# Interface replacements in a minibinder against acylphosphatase-2

The target is acylphosphatase-2.

Target sequence: MSALTKASGALKSVDYEVFGRVQGVCFRMYTEEEARKLGVVGWVKNTRQGTVTGQVQGPEDKVNAMKSWLSKVGSPSSRIDRTNFSNEKEISKLDFSGFSTRY

Starting binder sequence: NGGEGEESEEEREERLRRARERVKREVRELRREFVRQGVSESVFNRVASLLERAVDDREFAFEAAKLLPKLPERILRMIEAILDEIWKELSQ

Backbone model:
Amino acid sequence: MSALTKASGALKSVDYEVFGRVQGVCFRMYTEEEARKLGVVGWVKNTRQGTVTGQVQGPEDKVNAMKSWLSKVGSPSSRIDRTNFSNEKEISKLDFSGFSTRY
Amino acid sequence: NGGEGEESEEEREERLRRARERVKREVRELRREFVRQGVSESVFNRVASLLERAVDDREFAFEAAKLLPKLPERILRMIEAILDEIWKELSQ
Repeated sequence: MSALTKASGALKSVDYEVFGRVQGVCFRMYTEEEARKLGVVGWVKNTRQGTVTGQVQGPEDKVNAMKSWLSKVGSPSSRIDRTNFSNEKEISKLDFSGFSTRY
Repeated sequence: NGGEGEESEEEREERLRRARERVKREVRELRREFVRQGVSESVFNRVASLLERAVDDREFAFEAAKLLPKLPERILRMIEAILDEIWKELSQ
């Protein structure tokens, strides 16, 4: 039995907000690249409050990997204090064609 | 996905030309800070080359960003600001 078959079943969507020293440290650039490597879609932006926010969609296992990166890794120069996830749900269709940085 | 009024090839080339000139100016300022902080010229030359090439190939932006944790705080912030401007131009 292949774990790959199970992992490709459900599509998930989650919103996120990352707190810490996360602006001015190339966080958005690295987020876009990580999303591209994992094959997830969505967007990322800096907020006026000093956080990084966005949305991630894709296969459940890939979204989970992205959540881990957004909460534990980040860009090389960042310091993640905490990451909030919200509106996590199963979806039937992706709302985006790629992963983009919003300004 | 592009927005309304998609950029022509000529407009894109002019935008990138301006970005390259801006990066060159920023790199000249960066050199002064490397001298002030006593960081070797060989490290500066590598960083400068990566930043100037990043306008044309985003992989150089990532190579430059990998050097940030090893540099003095003032220099790190200057490089990050340059990278942010480059990334903005590449995302147009």

Every structure and every effect on binding described here comes from computation, not from experiment.

## Trial 1: P69V/S91A

The predicted affinity with P69V/S91A is improved over the starting design. In binder helix 3, valine grazes target S77 much as proline does, while in helix 4 alanine gives up serine's marginal contact with target Y103. These contacts do not explain the gain. The variant becomes the template, the best design so far, on which further replacements are made.

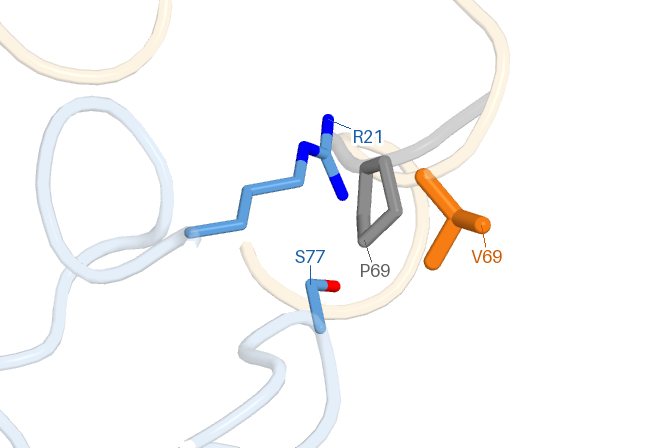
P69V near target R21 and S77, with the old binder overlaid on the new pose, the old side chain gray, the new one orange and target residues blue. Here and below, any dashes link polar atoms that lie close in one sampled model; the text follows the consensus of the predictions, so the two can differ.

## Trial 2: R58E/L68V

R58E/L68V, applied to the template, yields a binder predicted to be looser. Position 58 trades a faint contact with target E33 for a salt bridge to target R36. The shorter V68 still brushes target S77 but no longer reaches C26. The new charge pair is evidently not enough to carry the combination, and the template stays.

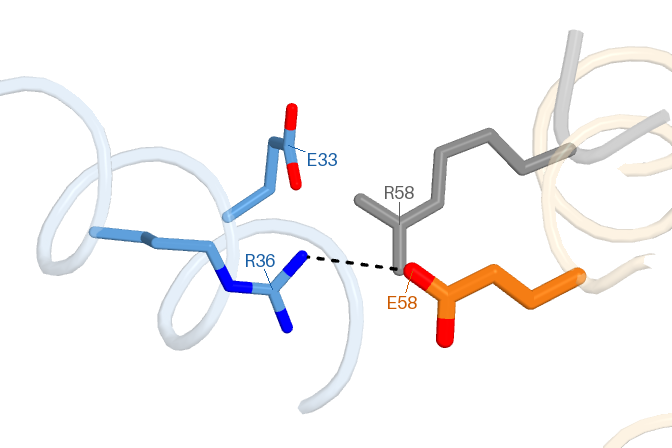
R58E beside target E33 and R36.

## Trial 3: F62L/E80F

Relative to the template, F62L/E80F weakens the modelled association. Binder F62 lies against target M29, Y30 and E33, with a backbone hydrogen bond to Y30, and binder E80 meets target G24 and C26 while pairing with R28. The variant binds in another orientation, where neither new residue holds a lasting contact. Losing either the aromatic ring or the charge could be responsible.

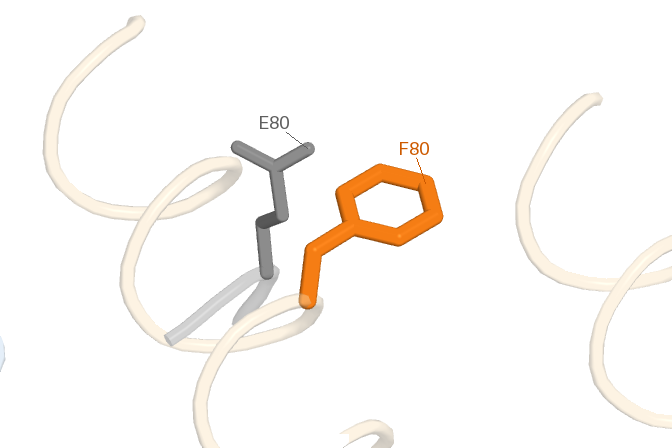
E80F, with the old binder overlaid on the new pose and no target residue near enough to draw.

## Trial 4: L68T/V69P

With L68T/V69P, computed binding comes out much stronger than for the template. Both old residues only skim the target. T68 now hydrogen-bonds to target S77, and the restored P69 rests against target P76. A small hydroxyl-bearing side chain and a compact ring plausibly suit this serine-proline loop, although their contributions are not separated. Both replacements enter the template.

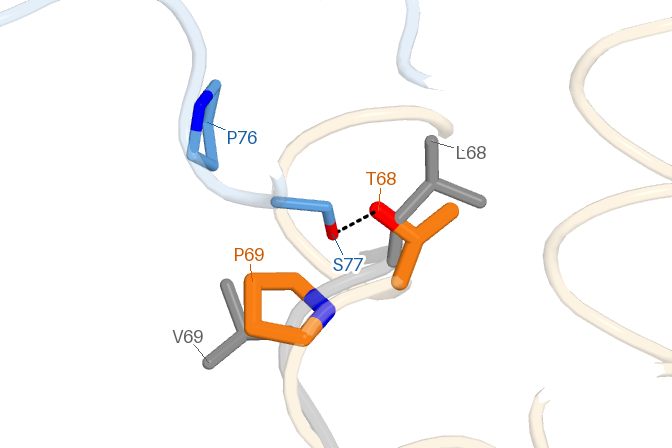
V69P and L68T by target P76 and S77, with the old binder superposed on the new pose.

## Trial 5: F62R/L76I/K88R

Calculations indicate that F62R/L76I/K88R strongly disfavors complex formation. The binder docks differently: R62 keeps none of phenylalanine's contacts with target M29, Y30 and E33, and I76 loses leucine's contact with target V25. R88, like lysine, lies against target Y103. Both trials replacing F62 alter the pose, suggesting that its ring helps seat the binder.

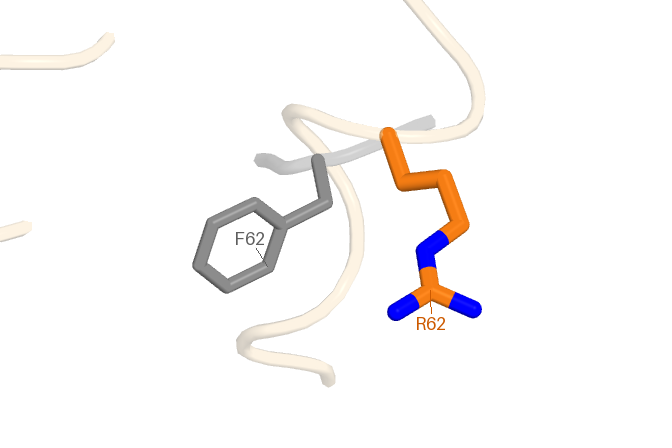
F62R, with the old binder overlaid on the new pose and no target residue within drawing range.

## Trial 6: A65V/K66L/K88I

The predicted affinity with A65V/K66L/K88I is severely compromised. Position 65 moves from target C26 and Y30 to M29 and Y30, gaining a backbone hydrogen bond to Y30, while binder positions 66 and 88 keep their partners. The binder shifts, however, separating F62 from target Y30 and breaking the bond between T68 and target S77. Branched valine may be too bulky for alanine's place.

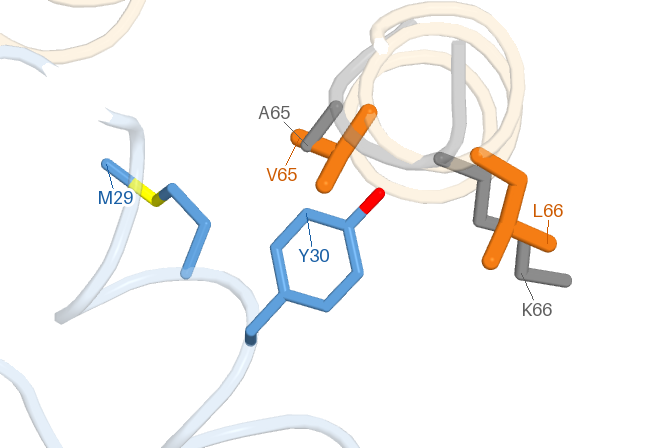
A65V and K66L near target M29 and Y30, with the old binder laid over the new pose.

## Trial 7: K66L/D84V

Applied to the template, K66L/D84V is expected to yield a much looser binder. L66 settles against target P76, whereas lysine only grazes target Y30. V84 meets target Y103 but cannot reproduce aspartate's salt bridge to target R28. The added nonpolar contacts appear to be poor compensation for that charge pair.

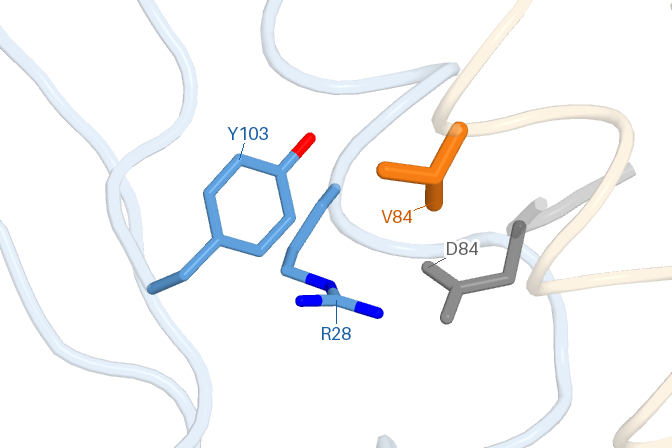
D84V with target R28 and Y103.

## Trial 8: R77N/E80I

Compared with the template, R77N/E80I greatly weakens the predicted association. N77 removes a positive charge near target R21, which should be helpful in principle. I80 retains target G24 and C26, but loses V25 and the salt bridge to R28. Elsewhere, binder E73, A65 and L83 part from target R21, C26 and M29, respectively. These losses probably outweigh any relief of repulsion.

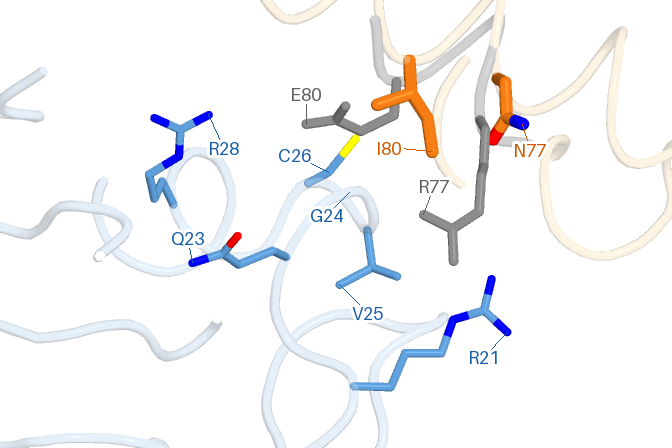
E80I and R77N alongside target R21, G24, V25, C26 and R28.

## Trial 9: A65L/L76Y

With A65L/L76Y, modelled binding comes out far weaker than for the template. L65 adds target M29 to alanine's partners, and Y76 exchanges packing against target V25 for a glancing contact with S77. The hydrogen bonds from binder F62 and T68 disappear, as does the contact of P69 with target P76. As in trial 6, a larger residue at 65 may lift its neighbours away from the target.

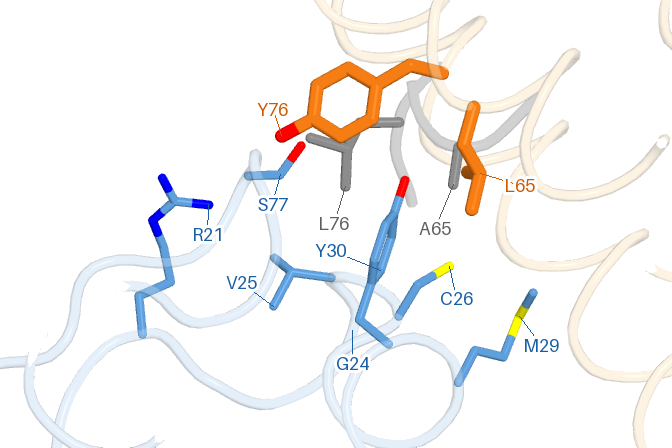
A65L and L76Y among target residues including V25, C26, M29, Y30 and S77.

## Trial 10: A65P/E80H/D84N

By calculation, A65P/E80H/D84N heavily disfavors complex formation. No reliable pose emerges, so the new contacts are unknown. The replacements remove both carboxylates that pair with target R28, and put a helix-disrupting proline where alanine meets target C26 and Y30. Either change could account for the result.

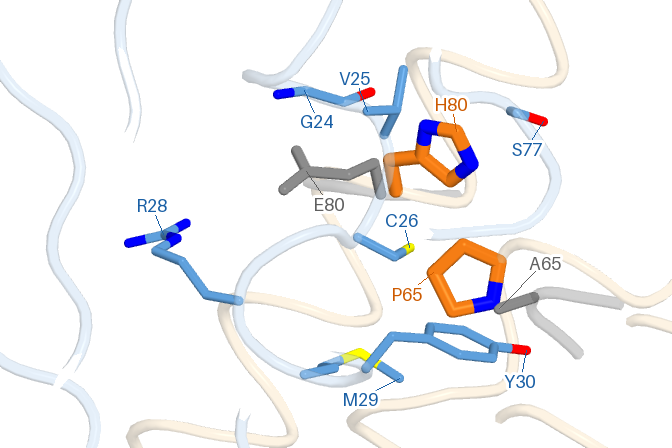
E80H and A65P placed on the earlier design's pose, near target G24, C26, R28 and Y30.

## Trial 11: T68M/R77D

The computed affinity with T68M/R77D is sharply reduced. M68 swaps the hydrogen bond to target S77 for packing against target C26. D77 ends the like-charge encounter with target R21 but forms no salt bridge there, merely brushing target G24. Binder L83 also loses target M29, as it does in trial 8, where R77 is likewise replaced. The trial 4 design remains the template.

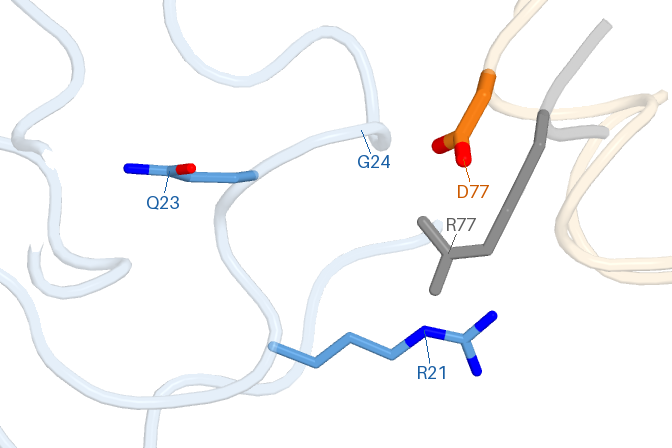
R77D near target R21, Q23 and G24.

## Trial 12: A19L/T68M/K88R

A19L/T68M/K88R, applied to the template, yields a binder predicted to be tighter. M68 again trades the bond to target S77 for contact with C26, a reasonable partner for a flexible nonpolar side chain. R88 preserves the packing against target Y103. Position 19, in binder helix 1, has no stable target contact before or after, so any effect is presumably indirect. No single replacement can be credited, but the result casts suspicion on R77D in trial 11. All three are carried forward.

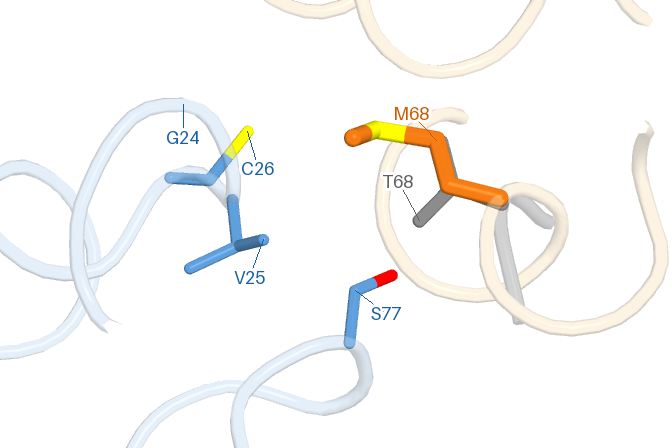
T68M with target G24, V25, C26 and S77.

## Trial 13: E73L/D84F

Relative to the new template, E73L/D84F greatly weakens the computed association. The salt bridges from binder E73 to target R21 and from binder D84 to target R28 both vanish. L73 finds no steady partner, while F84 spreads across target R28, M29, T101 and Y103. Even broad aromatic packing seems unable to make up for leaving these arginines unpaired.

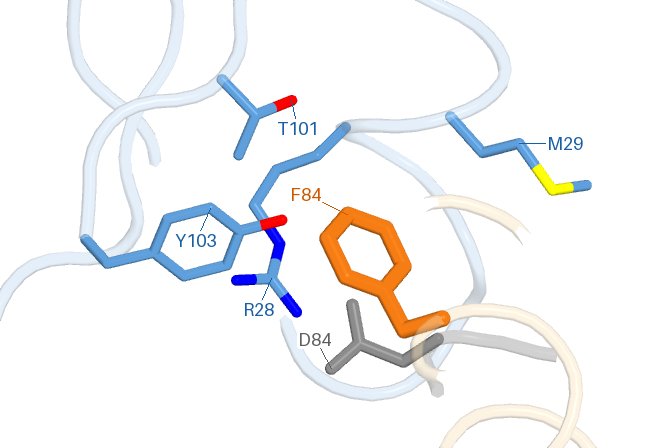
D84F among target R28, M29, T101 and Y103.

## Trial 14: L76I/D84Y/R88F

With L76I/D84Y/R88F, predicted binding comes out much weaker than for the template. Position 76 remains marginal, and F88 keeps the contact with target Y103. Y84 leans on target R28 and hydrogen-bonds to it, but the salt bridge is gone. Together with the valine, asparagine and phenylalanine variants, this suggests that position 84 needs its negative charge.

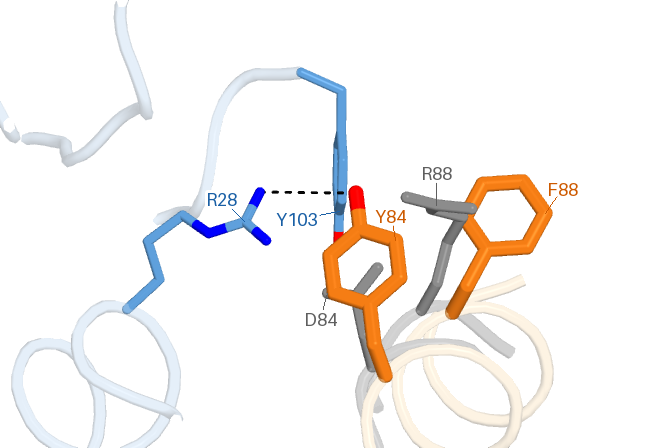
D84Y and R88F beside target R28 and Y103.

## Trial 15: K66S/L76I

Calculations indicate that K66S/L76I is roughly neutral toward complex formation. S66 still grazes target Y30 but not P76, and I76 still grazes target R21 and G24 but not V25 or S77. Only faint contacts are lost, which may explain the tolerance and makes L76I an unlikely main cause in trials 5 and 14. The template is retained.

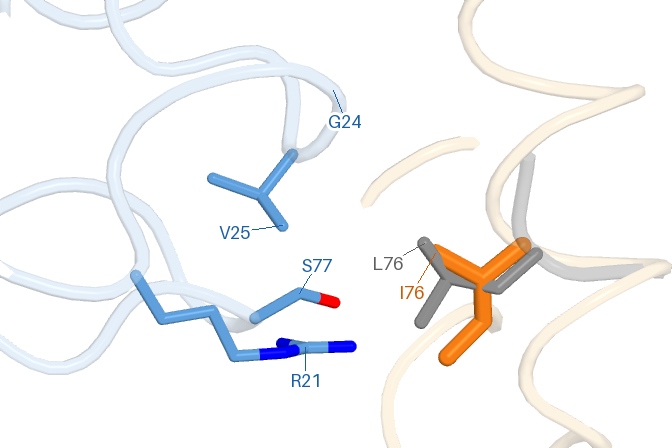
L76I near target R21, G24, V25 and S77.

## Trial 16: A65S/R88K

The predicted affinity with A65S/R88K is compromised. S65 adds contact with target C26 and a hydrogen bond to Y30, while K88 stays against target Y103 and gains a backbone hydrogen bond to it. Binder E59 also escapes the like charge of target E33. However, F62 loses its backbone hydrogen bond to target Y30, as with valine or leucine at 65, so even a small enlargement there may disturb the fit. Neither replacement is kept.

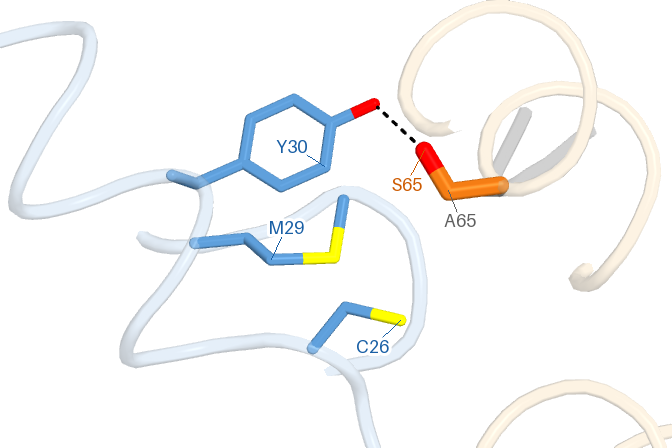
A65S with target C26, M29 and Y30.

## The final design and what the target favors

The best design is that of trial 12, which is predicted to bind far better than the starting binder and differs from it by A19L/L68M/K88R/S91A.

Final binder sequence: NGGEGEESEEEREERLRRLRERVKREVRELRREFVRQGVSESVFNRVASLLERAVDDREFAFEAAKLMPKLPERILRMIEAILDEIWRELAQ

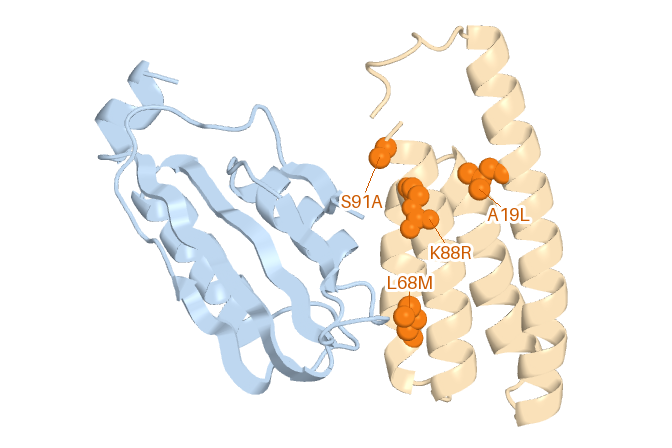
The whole final complex, with the target pale blue, the binder pale orange and side chains that differ from the start as orange spheres.

Because every trial combines replacements, preferences at single positions are inferences. In binder helix 3, the predictions favor an aromatic F62 against target M29, Y30 and E33, with a very small A65 beside it. They also favor P69 against target P76 and S77, accompanied by either methionine at 68 reaching target C26 or threonine bonding to target S77.

In helix 4, they favor acidic side chains: D84 for target R28, E73 for target R21, and E80 along the target's G24 to C26 loop. Binder R88 covers target Y103, though several side chains make that contact. Binder A61 and W87 meet target M29, W87 also hydrogen-bonds to target E32, and L83 meets target C26, but these positions are untested.

The predictions argue against enlarging A65, replacing F62 or trading the helix 4 acids for nonpolar contact. Removing binder R77 brings no benefit in the combinations tried, despite its apparent repulsion. Added contacts are not expected to help when they displace the interactions that seat the binder.